# Reshaping a minibinder interface against a DUF2529 protein

The target is a DUF2529 domain-containing protein from the Terrabacteria group.

Target sequence: MSKILTTQMTGLLQRIQTSEEEAIEDTARLLAQAGIGQGNVYFACFGELKGVEINALEGAAPFIKAVPWSPEAQLTEADRVIIFTRSCQNEEAVALAQKLYDLFIPFAAIASEPADSDNELSELAYTYISMKIRGGILPHPSKLGERVVFPHLMAALFIYEAIKMEYDEMVADDEEDEEPPVSPFA

Starting binder sequence: MSKEEKIKKVKKKLKYAGYSAIAKIHNVLKRAARNKELSEEDKKKINEILENFKKEAEEILEEL

Predicted starting complex, target first:
Amino acid sequence: MSKILTTQMTGLLQRIQTSEEEAIEDTARLLAQAGIGQGNVYFACFGELKGVEINALEGAAPFIKAVPWSPEAQLTEADRVIIFTRSCQNEEAVALAQKLYDLFIPFAAIASEPADSDNELSELAYTYISMKIRGGILPHPSKLGERVVFPHLMAALFIYEAIKMEYDEMVADDEEDEEPPVSPFA
Amino acid sequence: MSKEEKIKKVKKKLKYAGYSAIAKIHNVLKRAARNKELSEEDKKKINEILENFKKEAEEILEEL
């Protein structure tokens, strides 16, 4: 019993890694345009996915140049935005996406649903990552057909850390010993 | 800062300035595809992006 949660979470994270690896790299590269440039990386996290924003700003290893998004934010074309929402139907997330699109500010979006022509968030985003969650990942212990454990924050944090690993490499200062190899026989 | 470090830093800045211009042009072209037309406004915006990239690249190269 104790291993079923681990197995289901491992399976979910492996599916995300397998299908979203390219989009994760593209997202890191997108955000690095602000990180290396003159803008900020705005975190627009909705619902329980505000846990990602808290981690990015207040965690043990904060996200470089991260700032919290608010409706009052004065965004420029040098800024980049990453949107985390449980549902691609979230009205605030879609409204923000439309605003960014109208301002010609490229942005990344993470949501549960796959990219689709009916998924406006995925249509407007420069990069889109699906958490691949359709509901609870374990069967209810007593109600047949019902499911429990909604892993959205766990999946979002996994995606966040995968993005951050690549982003940090991209924005890193290369002042250290990256000189050509010196021949041991010279 | 050594000359090699300056060149490496300038190359990285230029690379990401290029990525930024491409991302913005991609956004304009995505809009055009949705509208099934590349409007004069779209063409003007693309030209602005290219001119801004040129200016940014020139400023970055002056660091050398």

All structures and mutation effects described here come from computation, and none has been measured in an experiment.

## Helix 1 and the target's Y101, F104 and P106

The first variant combines N27M and R31H on binder helix 1, and predicted affinity increases. N27 only grazes the target, whereas methionine rests against target Y101 and P106, plausibly a better match for these rings. H31 gives up arginine's salt bridge to target D102 but hydrogen-bonds to the backbone of target Y101. Neither mutation can be credited alone, and both enter the incumbent, the best design so far.

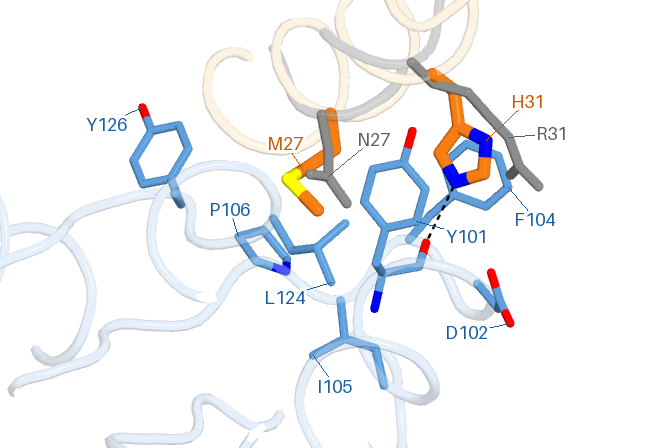
N27M and R31H, with old side chains gray, new ones orange and target residues, including Y101, D102 and P106, blue. The close-ups each come from a single predicted structure, whose polar contacts are dashed; the text counts only contacts that most of the models share.

Adding S20L and H31Y makes the design rank far lower. Leucine reaches target S183 and F185 but cannot keep serine's hydrogen bond to target R80, which may be costly. Y31 stays against target Y101 and F104, while binder K12 loses its hold on target I36 and M170. Both mutations are dropped.

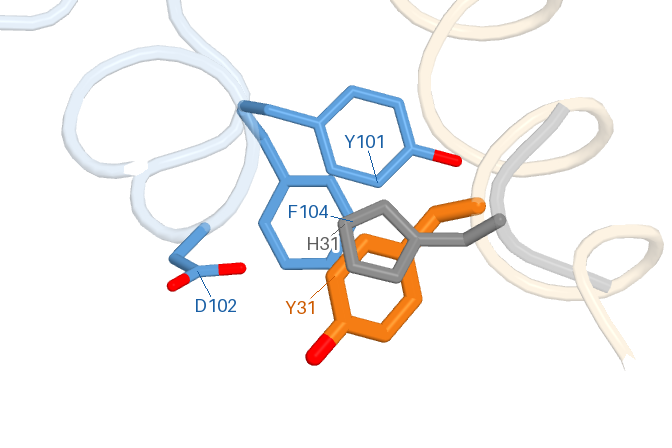
H31Y beside target Y101, D102 and F104.

With K9L and M27Y, predicted affinity decreases, so the incumbent stays. Binder position 9 has no lasting contact in either form. Y27 spreads further than methionine, reaching target F107 and Y126 and hydrogen-bonding to the backbone of target L124. These extra contacts do not explain the decline.

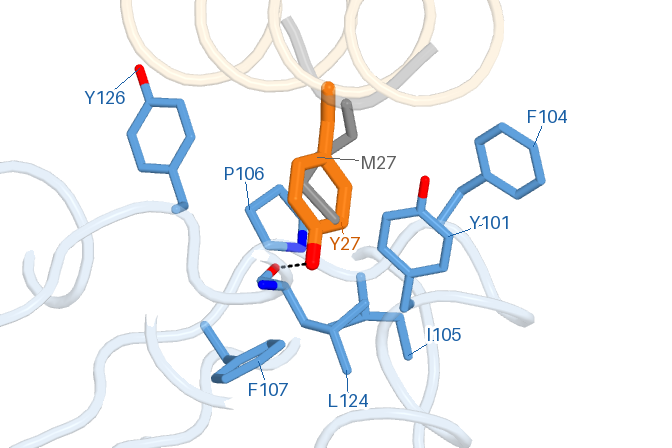
M27Y among target Y101, F104, P106, L124 and Y126.

M27F with V28F is predicted to destabilize the complex and is set aside. F27 also covers a broad patch, and F28 meets target F104 just as valine does. Binder K30 and H31, however, lose their packing and hydrogen bond, respectively, with target Y101. A rigid ring at 27 may fit less comfortably than flexible methionine.

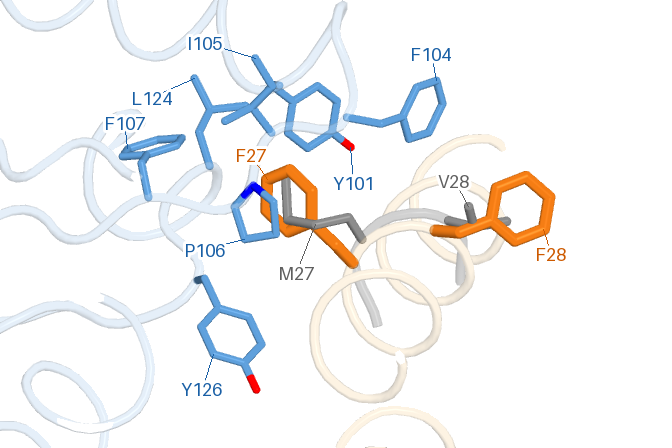
M27F and V28F near target Y101, F104, P106 and Y126.

## Around target Y126

The variant carrying A23T and E58Y ranks lower than the incumbent. Threonine keeps alanine's packing against target P106 and Y126 and adds hydrogen bonds to target Q33 and Y126. On helix 2, Y58 trades a salt bridge with target R29 for a hydrogen bond to Y126. Contacts lost by binder M27 and K30 may outweigh these gains.

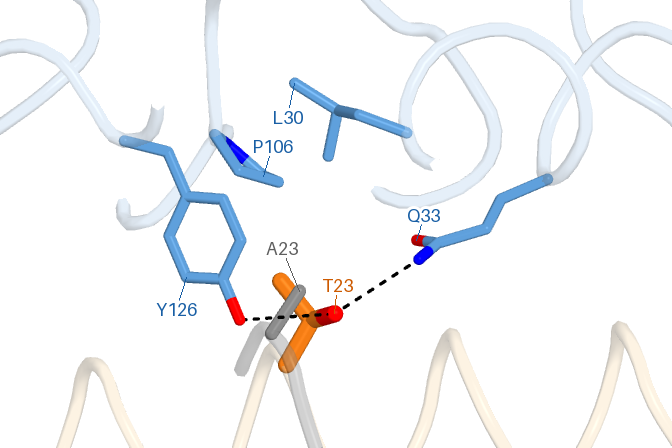
A23T with target L30, Q33, P106 and Y126.

Y19N plus A23W is far less likely to bind, by the model. In the incumbent, Y19 lies against target R29 and Q33, and A23 against target P106 and Y126. The variant cannot be placed reliably, so its contacts are unknown, but tryptophan may be too large for alanine's space.

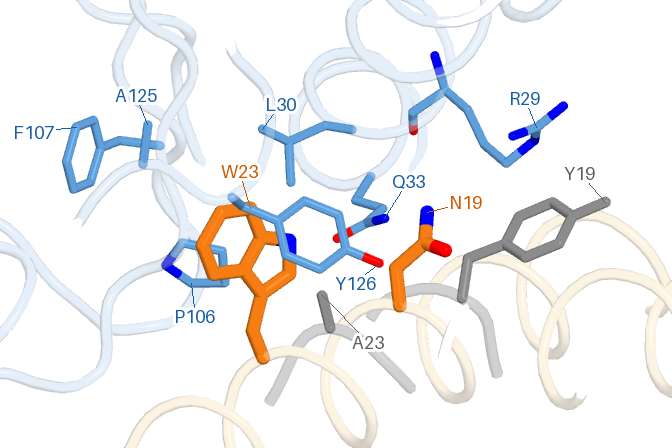
Y19N and A23W laid onto the incumbent's pose, near target R29, Q33, P106 and Y126.

H26D and E58Q leave predicted affinity about unchanged and are not carried forward. The new aspartate adds a hydrogen bond to target Y126. Q58 loses both the attraction to target R29 and the repulsion from target D26, effects that may cancel.

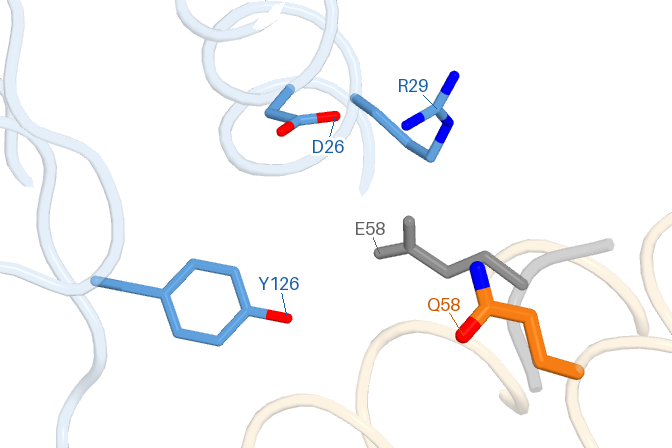
E58Q near target D26, R29 and Y126.

Predicted affinity decreases with K30F and R34I. Binder K30 hydrogen-bonds to the backbone of target E123 and A125, while R34 bonds to target Y101 and forms a salt bridge with target E120. F30 hardly reaches the surface, and I34 keeps only the packing against Y101. This edge appears to suit long, positively charged hydrogen-bond donors.

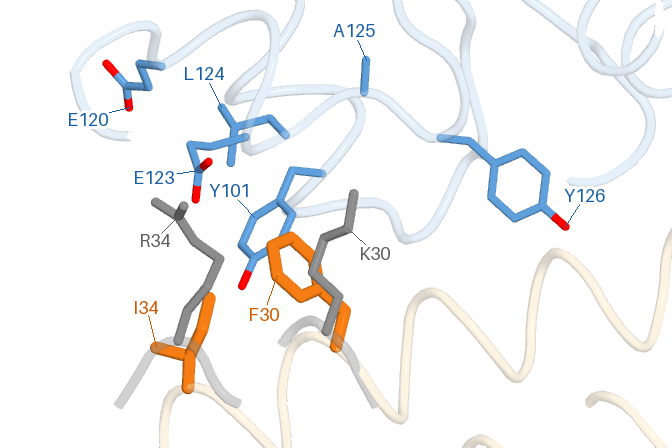
K30F and R34I beside target Y101, E120, E123 and A125.

K12M together with A23L ranks far lower, and the incumbent stands. Binder K12 ordinarily touches target I36, bonds to the backbone of target M170 and pairs with target D173. No dependable pose emerges for the variant. Losing lysine's polar bonds and crowding position 23 are both plausible causes.

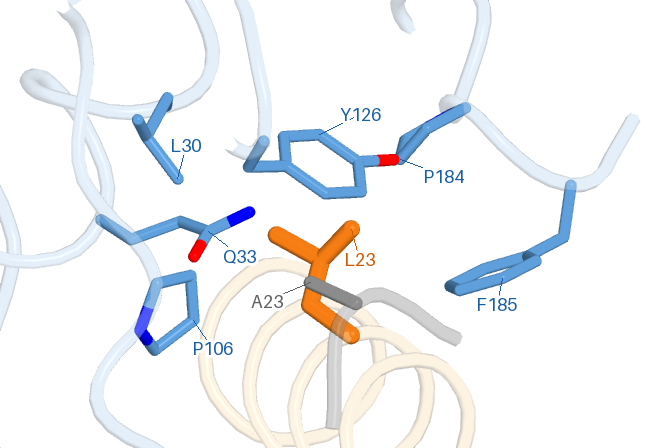
A23L with target L30, Q33, P106 and Y126.

## Along the length of helix 1

H26I and H31F are predicted to destabilize the complex. I26 still leans on target Y126, and F31 on target Y101 and F104, but phenylalanine's side chain cannot hydrogen-bond as histidine's does. Binder K30 and R34 also lose hydrogen bonds to target E123 and Y101, suggesting a weakened polar network. Neither mutation is kept.

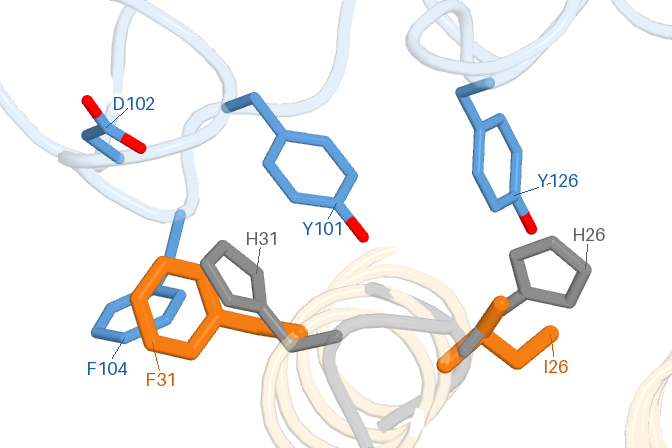
H26I and H31F near target Y101, D102, F104 and Y126.

The model finds the K9M and Y16E variant less likely to bind than the incumbent. Binder position 9 again makes no lasting contact. Y16 covers target A32, Q33, I36 and M170, while glutamate retains only I36, so the loss of ring packing is the likelier cause.

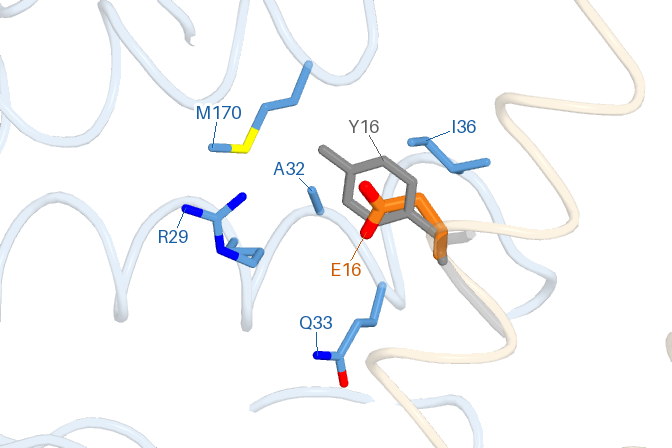
Y16E beside target A32, Q33, I36 and M170.

K8R with K9N ranks about level with the incumbent, which stays. Neither lysine engages the target steadily, and R8 and N9 merely brush target D174 and D173, respectively. These positions seem too peripheral to matter much.

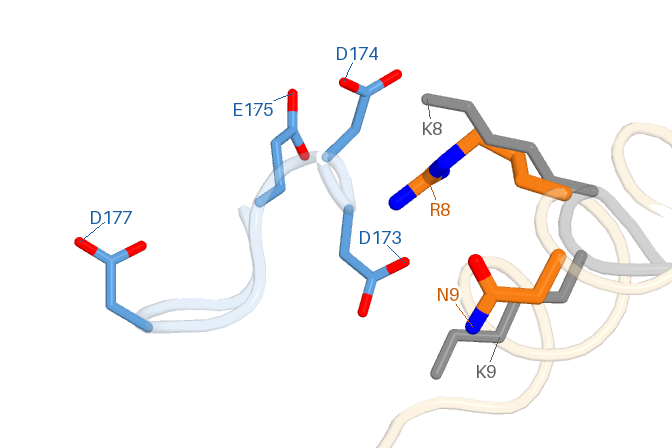
K8R and K9N near target D173, D174, E175 and D177.

With H26E and H31K, predicted affinity increases, and this variant becomes the incumbent. E26 keeps the packing against target Y126 and adds a hydrogen bond, a natural role for a carboxylate beside tyrosine. K31 loses histidine's hydrogen bond but still lies along target Y101 and F104. Elsewhere, binder K24 regains contact with target E77 and P106, and binder K45 its salt bridge to E77. The earlier H26D variant also bonds to Y126 without ranking higher, so that bond alone may not explain the gain.

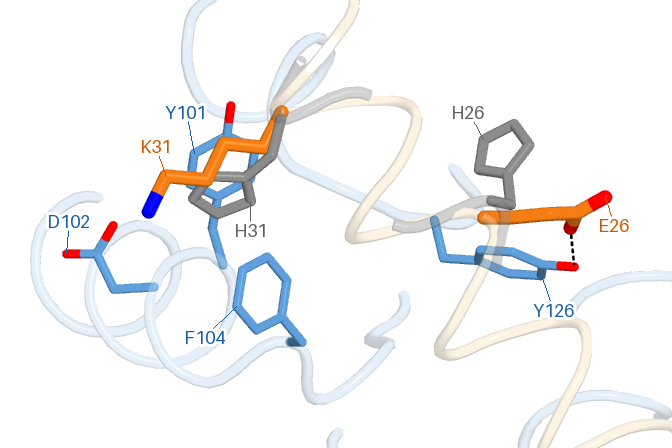
H26E and H31K with target Y101, D102, F104 and Y126.

E5K and Y16F make little difference to predicted affinity and are not adopted. Binder position 5 has no steady partner before or after. F16 preserves the contacts with target A32, Q33 and I36 and adds M170, suggesting that the ring matters more here than the hydroxyl.

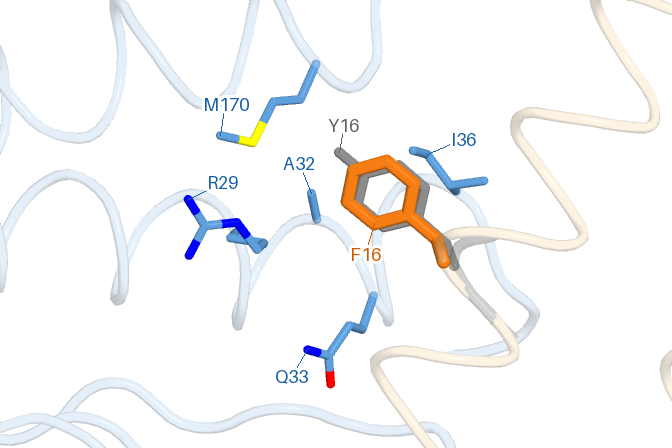
Y16F beside target A32, Q33, I36 and M170.

## Both helices around target F104 and E77

Predicted affinity decreases sharply with K31M and N52D. Methionine touches target Y101 and F104 as lysine does, and D52 loses only a faint contact with target E77. Binder R34, however, loses its salt bridge to target E120. Both mutations make the binder more negative near acidic target residues, which may contribute.

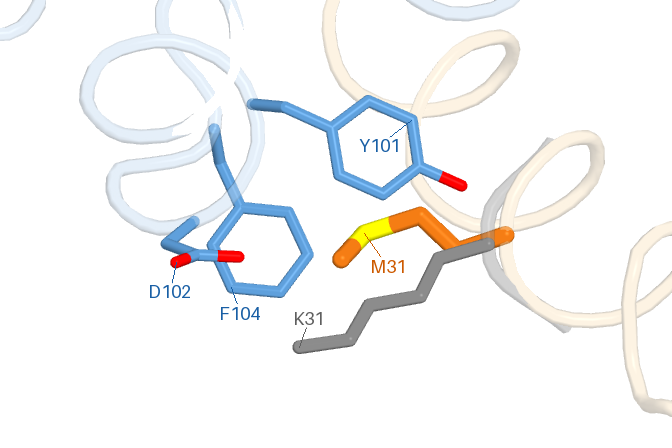
K31M near target Y101, D102 and F104.

V28D with K45Y is predicted to destabilize the complex greatly. D28 still meets target F104, but puts a charge against a nonpolar ring. Y45 loses lysine's salt bridge to target E77 and its packing against F104. Either change could account for the drop, and both are discarded.

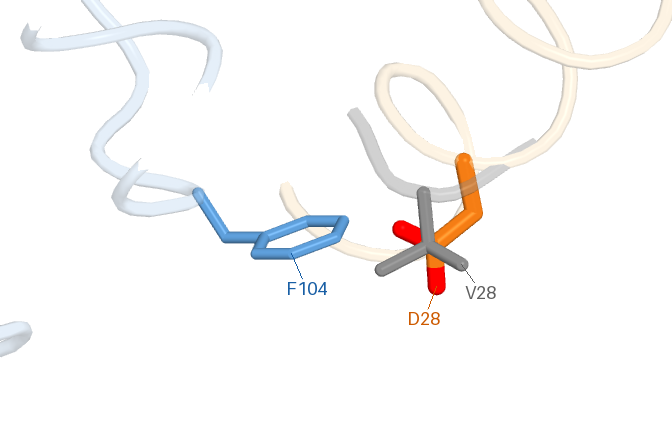
V28D beside target F104.

The Y19Q and M27L variant ranks far below the incumbent. Q19 still touches target R29 and Q33, though without an aromatic face. In this incumbent M27 spans target Y101, F104, P106 and Y126, whereas branched leucine loses both tyrosines. Its shorter reach may matter, but the two mutations cannot be separated.

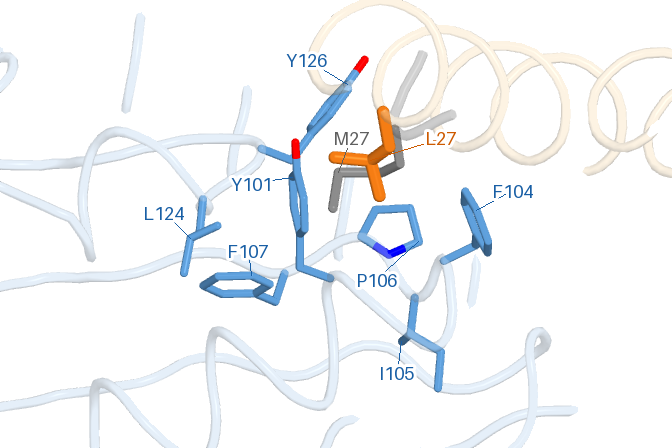
M27L among target Y101, F104, P106 and Y126.

## The interface as a whole

The best design carries H26E, N27M and R31K, and ranks far higher than the starting binder.

Final binder sequence: MSKEEKIKKVKKKLKYAGYSAIAKIEMVLKKAARNKELSEEDKKKINEILENFKKEAEEILEEL

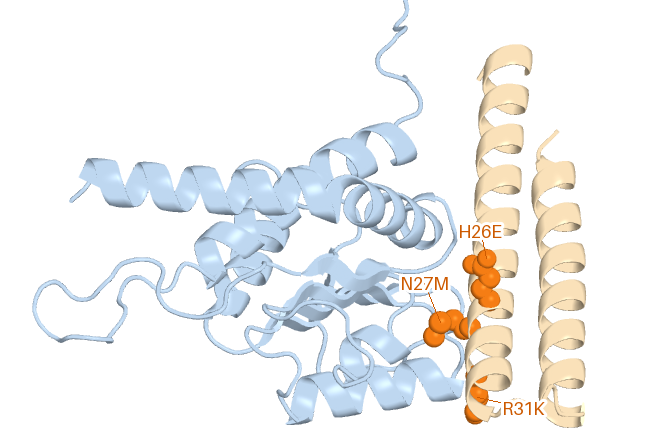
The final complex, with the target pale blue, the binder pale orange and the side chains changed by H26E, N27M and R31K as orange spheres.

The predictions favor an interface carried mainly by helix 1, although paired mutations make each preference an inference. At its center, they favor flexible M27 among the target's rings, small A23 against target P106 and Y126, and nonpolar V28 on target F104. Position 16 suits either tyrosine or phenylalanine against target I36, and E26 with K31 is the preferred pairing beside target Y126 and Y101.

Around this core, the model favors keeping binder Y19 and the polar links from binder to target: K12 and K30 to backbone, S20 to R80, R34 to E120, and K24 and K45 to E77. It disfavors variants that enlarge position 23, put a ring or leucine at 27, place an acid at 16 or 28, or make 30, 31 and 34 more hydrophobic, even when they add contacts.